The target is a DUF2299 domain-containing protein from Archaea.

Target sequence: MEDETVPQTTGEARERIKSWLTEERLLKETVEDERLSFHFACEYPVGSGRHMNVFQPKDHEDLIVIFSRIRLVDLHKNALAAMPQKEKERLIWQMRYDLLFRESSFEMEMKEGELEGFRFTRELYADGLNKNLFMDAIRENFKGELYVIWKFQEVFGEGQAARISGPPEPMYC

Starting nanobody binder, numbered sequentially along the chain: QLQLVESGGGLVQAGGSMRLSCAASRNVSYFEMGWHRQAPGKQRELVAKIELTYIDYADSVKGRFTISRDNTKNTVYLQMNSLKVEDTAVYYCAAGPPYEDDLYWGQGTQVTVSS

The predicted pose of the binder on its target:
Amino acid sequence: MEDETVPQTTGEARERIKSWLTEERLLKETVEDERLSFHFACEYPVGSGRHMNVFQPKDHEDLIVIFSRIRLVDLHKNALAAMPQKEKERLIWQMRYDLLFRESSFEMEMKEGELEGFRFTRELYADGLNKNLFMDAIRENFKGELYVIWKFQEVFGEGQAARISGPPEPMYC
Amino acid sequence: QLQLVESGGGLVQAGGSMRLSCAASRNVSYFEMGWHRQAPGKQRELVAKIELTYIDYADSVKGRFTISRDNTKNTVYLQMNSLKVEDTAVYYCAAGPPYEDDLYWGQGTQVTVSS
Repeated sequence: MEDETVPQTTGEARERIKSWLTEERLLKETVEDERLSFHFACEYPVGSGRHMNVFQPKDHEDLIVIFSRIRLVDLHKNALAAMPQKEKERLIWQMRYDLLFRESSFEMEMKEGELEGFRFTRELYADGLNKNLFMDAIRENFKGELYVIWKFQEVFGEGQAARISGPPEPMYC
Repeated sequence: QLQLVESGGGLVQAGGSMRLSCAASRNVSYFEMGWHRQAPGKQRELVAKIELTYIDYADSVKGRFTISRDNTKNTVYLQMNSLKVEDTAVYYCAAGPPYEDDLYWGQGTQVTVSS
């Protein structure tokens, strides 16, 4: 709950970001975490059911992090596990290269040797940040999720997640 | 600090049912929550996890165990049916935000399934 006097420094960034998220109707909840100066749980796109997190670590007062995670549905995890090993490795390397040059950083989540999902992170500095740059970073982080969704639909066919929580864009599957 | 308190463990006959609860000390609606277990002499293993609409189970418990949560009470549940002797373990509640790999852990609750 924000009831303090607004600070004149990085605390101003927190209030600006909260305002922008509210104006765009992305803000779902302010989340408490003692390791963070703030954490806003968001939904992007609006009404999609897709989560995005915007937070600032306590030990880095000028840093703003946009974080999202996408997990493979069981259909796709099972299909990937059933691929011949050489073909699976080729697909995974293709995805690494497809994601390498995007502005958001990515990490593949592996559990017991199997790909489970992806994490996407965009780091921004509060100095010089404006709504245009912030919203561009939100959209770019989401495009990483879209890449995963579309790649797996292309390779294995449509999953339930695409039909239930797909973006407001036209379906290509 | 986030505190997690498990309850509901105890002794149960094979084939029986038991429900574990894990109460969080604050809002965890946007955290990944889960149950892990550790049998004597074995490594701790994931049993079930829940993050918003995503739910995953260990193969050994699929169809028998159900994870759920009540965000108004900051509580996650594990309903365990058709219990087997091999389900005997200390069950730990775990929680963390999706951007962190370091989880908060409860102290554990013993579940003992007798034949």

All structures here are predicted, and every verdict on binding is computed from them rather than measured.

## N27M and F31N

Q: What happens when the binder's CDR1 takes both N27M and F31N?

A: The pair is predicted to impair binding. In the parent sequence, Asn27 hydrogen-bonds to target Glu29, and Phe31 grazes target Val31 and Glu32. The mutant cannot be placed reliably on the target, and neither swap can be blamed alone.

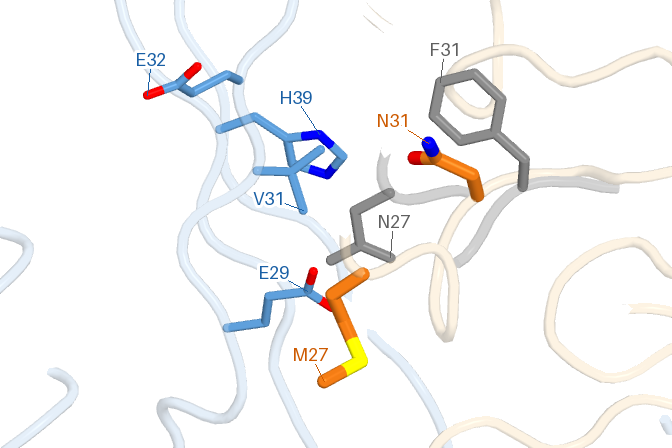
N27M and F31N near target Glu29, Val31, Glu32 and His39, with old side chains gray, new ones orange and target residues blue. In every panel, a dashed line is a polar contact in that particular model; the description keeps to bonds found in a majority of the models.

## P98N

Q: How does P98N in CDR3 fare?

A: It is computed to be about neutral, and Pro98 stays. Both residues rest on target Phe67 and hydrogen-bond through their backbone to target Arg69. Asn98 adds a hydrogen bond to target Asn53 and packing against Arg69, without evident benefit.

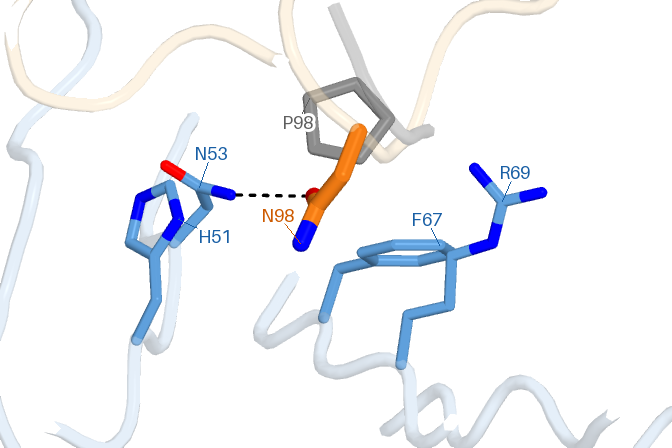
P98N with target His51, Asn53, Phe67 and Arg69.

## Y30H and Y99A

Q: What comes of replacing two binder tyrosines through Y30H and Y99A?

A: The calculation disfavors this mutant and leaves its position uncertain. Tyr30 lies against target Glu29, Val31, Ala41 and His51. Tyr99 nestles among target Leu36, His39, Asn53, Phe55 and Phe67, hydrogen-bonding to His39. Smaller side chains probably cover these patches less well, though the two effects cannot be separated.

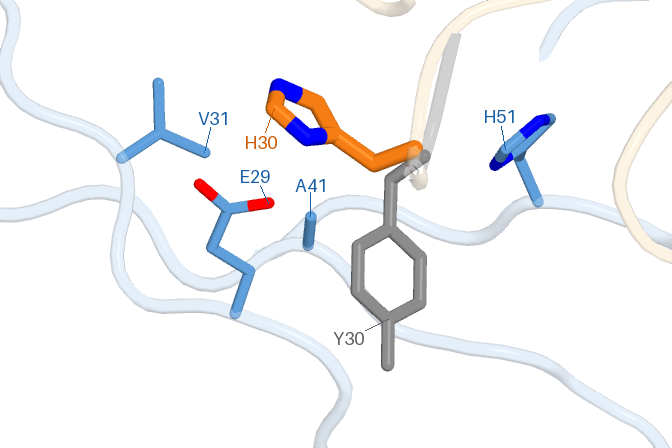
Y30H with target Glu29, Val31, Ala41 and His51, the old binder overlaid on the new pose.

## E51D

Q: Does shortening a CDR2 acid with E51D matter?

A: The swap is expected to hurt. Binder Glu51 forms salt bridges with target Arg69 and Arg71, while the mutant has no dependable binding geometry. Aspartate keeps the charge but is one carbon shorter, so it may not reach both arginines.

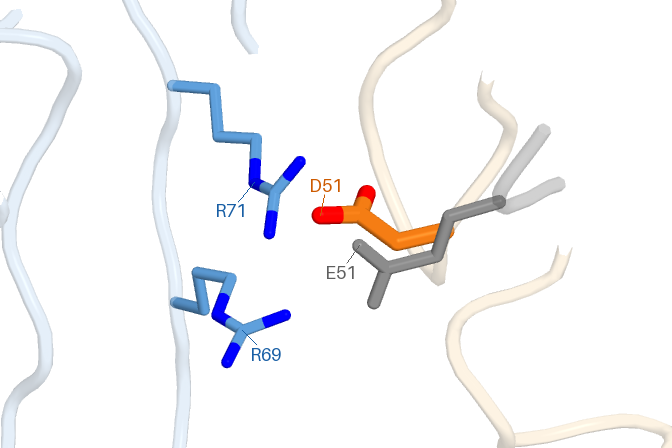
E51D with target Arg69 and Arg71.

## L52H

Q: What does L52H do at the next position?

A: It is predicted to improve binding and joins the parent sequence. Leu52 simply leans on target His51. His52 keeps that contact and adds a hydrogen bond to it, suggesting that a polar ring suits this neighbor better than a hydrocarbon does.

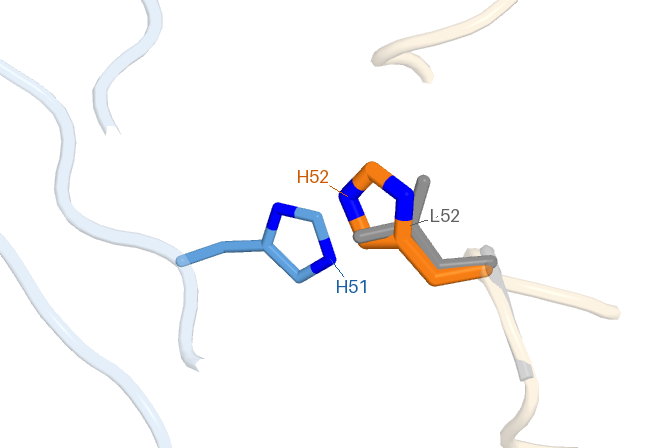
L52H beside target His51.

## Y30L and Y99N

Q: How do Y30L and Y99N perform together?

A: They are computed to be strongly unfavorable, and no trustworthy complex emerges. Gone are the Tyr30 ring over target Glu29, Val31 and Ala41 and the Tyr99 ring beside target His39, Phe55 and Phe67. Either loss could be responsible.

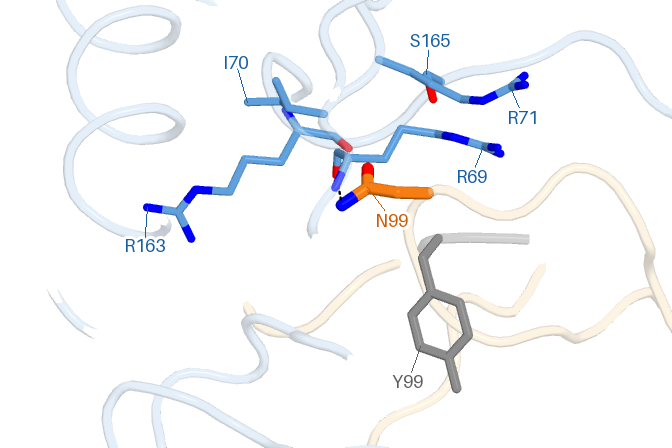
Y99N with target Arg69, Ile70, Arg71, Arg163 and Ser165, the old binder overlaid on the new pose.

## A58E

Q: What is the effect of adding a charge to CDR2 with A58E?

A: Predicted binding is essentially unchanged, and the swap is not kept. Neither Ala58 nor Glu58 touches the target consistently, which probably explains the indifference.

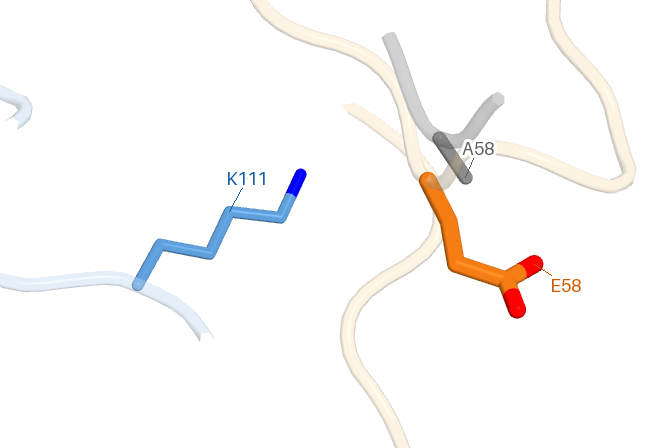
A58E with target Lys111.

## D56G

Q: And removing a CDR2 charge with D56G?

A: This is heavily disfavored by the calculation, which finds no reliable placement. Binder Asp56 forms a salt bridge with target Lys111, although it also sits near the like-charged target Glu116. Losing the bridge may outweigh any relief from repulsion, and glycine may also loosen the backbone.

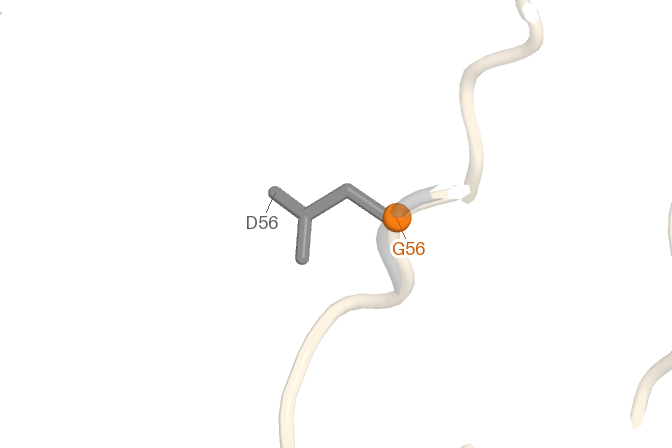
D56G, the old binder overlaid on the new pose, with no target residue close enough to draw.

## R26G

Q: What follows when R26G removes a CDR1 side chain?

A: The swap is predicted to impair binding. Arg26 lies along target Glu32, hydrogen-bonds to its backbone and forms a salt bridge with target Glu34. Gly26 makes no lasting contact, so this parent sequence appears to rely on the arginine to hold that acidic loop.

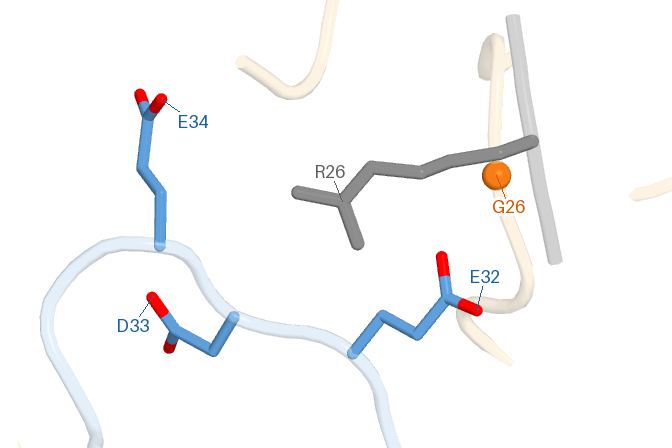
R26G with target Glu32, Asp33 and Glu34.

## Y30L

Q: How does Y30L behave alone?

A: It is expected to hurt badly, even with binder Tyr99 intact. The mutant's docking is too uncertain to read, but branched leucine plausibly cannot match the flat ring of Tyr30 across target strand residues Glu29, Val31 and Ala41.

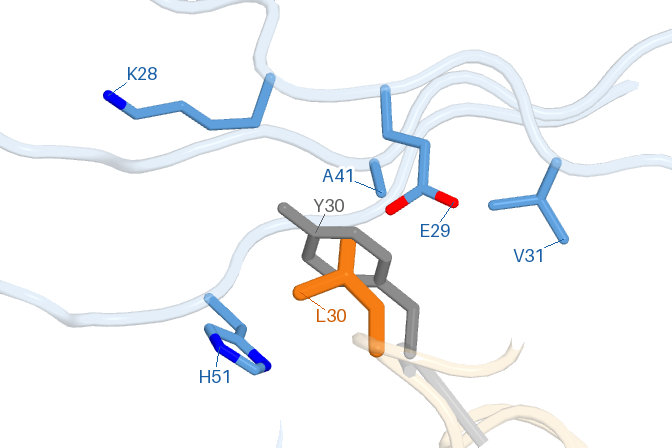
Y30L with target Lys28, Glu29, Val31, Ala41 and His51.

## Y54H

Q: What about a smaller CDR2 ring, through Y54H?

A: This mutant is computed to be unfavorable. Tyr54 rests against target Arg71 and hydrogen-bonds to target Glu116. His54 keeps only the Arg71 contact, probably because it lacks the reach of tyrosine's hydroxyl.

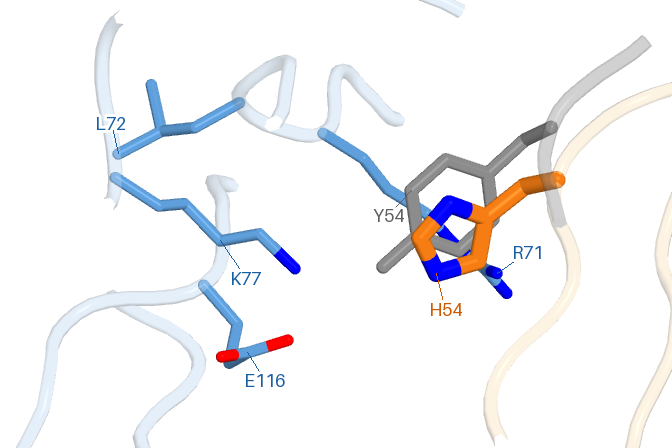
Y54H with target Arg71, Leu72, Lys77 and Glu116.

## S29Y

Q: How does the interface respond to S29Y in CDR1?

A: The calculation strongly disfavors it. Ser29 only brushes target Glu29, and the mutant settles into no convincing pose. That faint contact does not explain the result, though a bulky ring might crowd or reshape the loop.

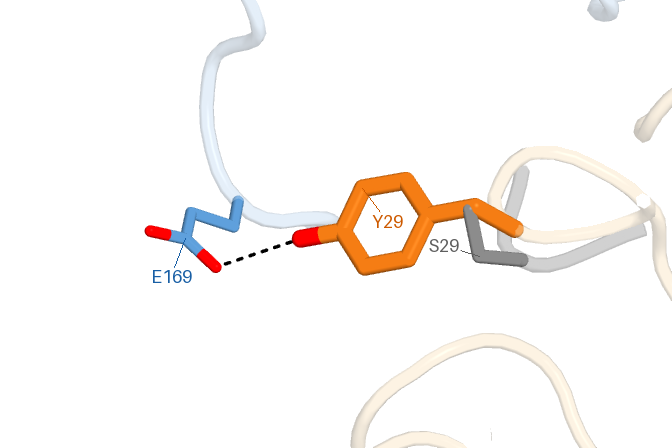
S29Y with target Glu169, the old binder overlaid on the new pose.

## F31Y and Y99W

Q: What results from two aromatic swaps, F31Y and Y99W?

A: Together they are predicted to improve binding greatly, and both enter the parent sequence. Where Phe31 hardly meets the target, Tyr31 hydrogen-bonds to target Asp33. Trp99 still sits against target His39, Asn53, Phe55 and Phe67, but gives up tyrosine's Leu36 contact and His39 hydrogen bond. The gain may come from the new hydroxyl, the broader ring or both.

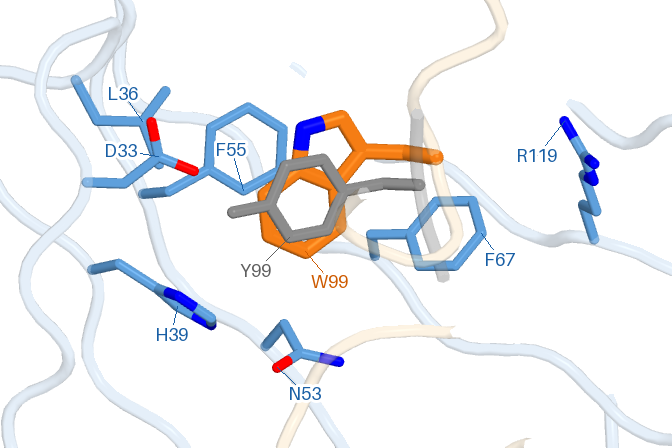
Y99W with target Asp33, Leu36, His39, Asn53, Phe55, Phe67 and Arg119.

## P97L

Q: Where does P97L in CDR3 lead?

A: It is favored by the calculation and carried forward. Pro97 scarcely reaches target Asp33, whereas Leu97 packs against it. New hydrogen bonds link binder Tyr31 to the target's Glu32 backbone and the binder's Pro98 backbone to target Arg119, while others, including binder Tyr54 to target Glu116, disappear. Leucine's reach and freer backbone may let the loop fit more closely.

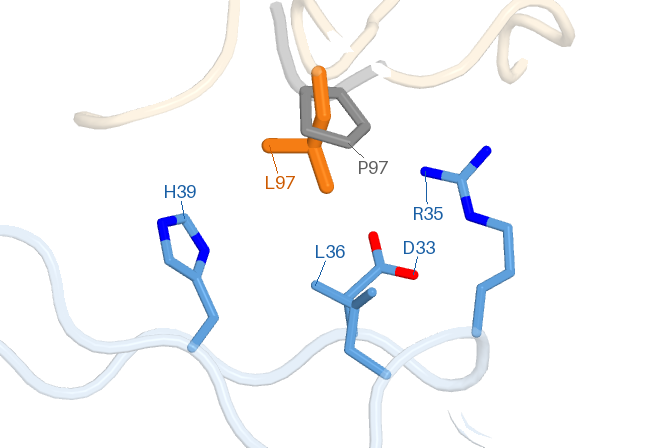
P97L with target Asp33, Arg35, Leu36 and His39.

## R26G revisited

Q: What does R26G do in the updated parent sequence?

A: Here it is expected to make little difference, and Arg26 stays. Glycine again forfeits the bonds to target Glu34 and the Glu32 backbone. Binder Tyr31 and Leu97 now engage the same loop, which may make the arginine dispensable.

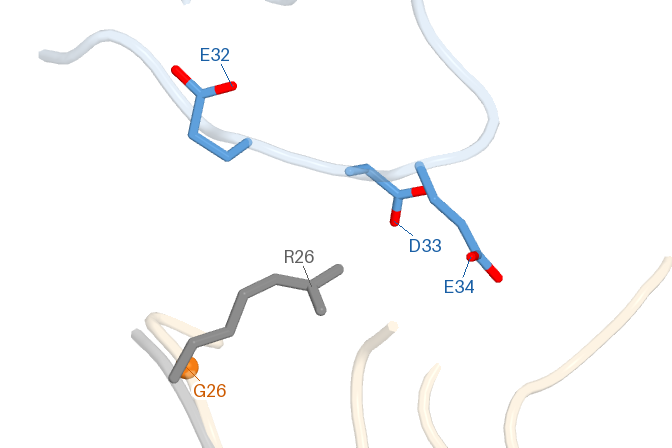
R26G in the updated binder, with target Glu32, Asp33 and Glu34.

## P98Q and Y104K

Q: How does CDR3 fare with P98Q and Y104K?

A: The pair is computed to be highly unfavorable, with no credible bound arrangement. Pro98 contacts target Phe67 and Arg119, while Tyr104 packs against and hydrogen-bonds to target Asp33, Glu34 and Arg35. The earlier tolerance of P98N casts suspicion on losing Tyr104, but neither swap is tested alone.

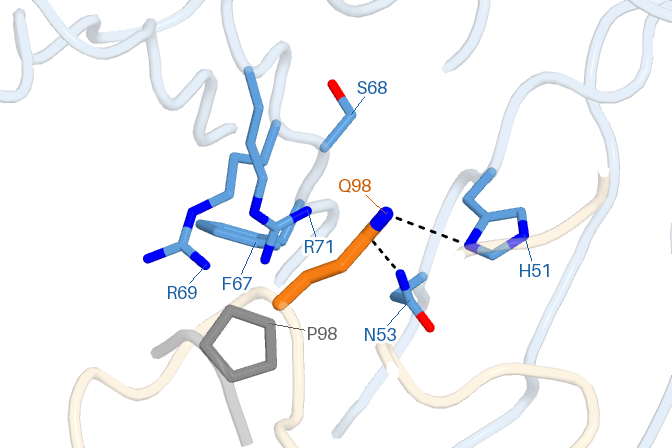
P98Q with target His51, Asn53, Phe67, Ser68, Arg69 and Arg71.

## The resulting binder

The best design carries F31Y, L52H, P97L and Y99W. It is strongly favored over the start by the calculation, and its interface is predicted with confidence.

Final sequence: QLQLVESGGGLVQAGGSMRLSCAASRNVSYYEMGWHRQAPGKQRELVAKIEHTYIDYADSVKGRFTISRDNTKNTVYLQMNSLKVEDTAVYYCAAGLPWEDDLYWGQGTQVTVSS

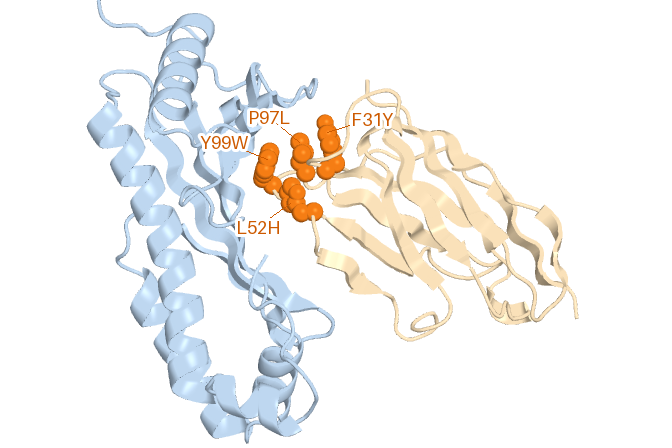
The whole final complex, target pale blue and binder pale orange, with side chains that differ from the start as orange spheres.

## What the target wants

On the target's strands, the predictions favor broad binder rings: Tyr30 over Val31 and Ala41, and Trp99, tested only alongside Tyr31, against His39, Phe55 and Phe67. They also favor binder His52 beside target His51 and Tyr54 on target Arg71. Binder acids meet the target's positive charges, with Glu32 and Glu51 pairing with Arg69 and Arg71, and Asp56 with Lys111.

The target loop from Glu32 to Arg35 appears to want both hydrogen bonds and packing, supplied by binder Tyr31, Leu97 and Tyr104. With these present, binder Arg26 seems to matter less.

The predictions argue against shortening binder Glu51, shrinking Tyr30 or Tyr54, replacing Asp56 with glycine, or putting a bulky ring at Ser29. Less certainly, since the evidence comes from paired swaps, they favor keeping Asn27 and aromatic side chains at binder positions 31, 99 and 104.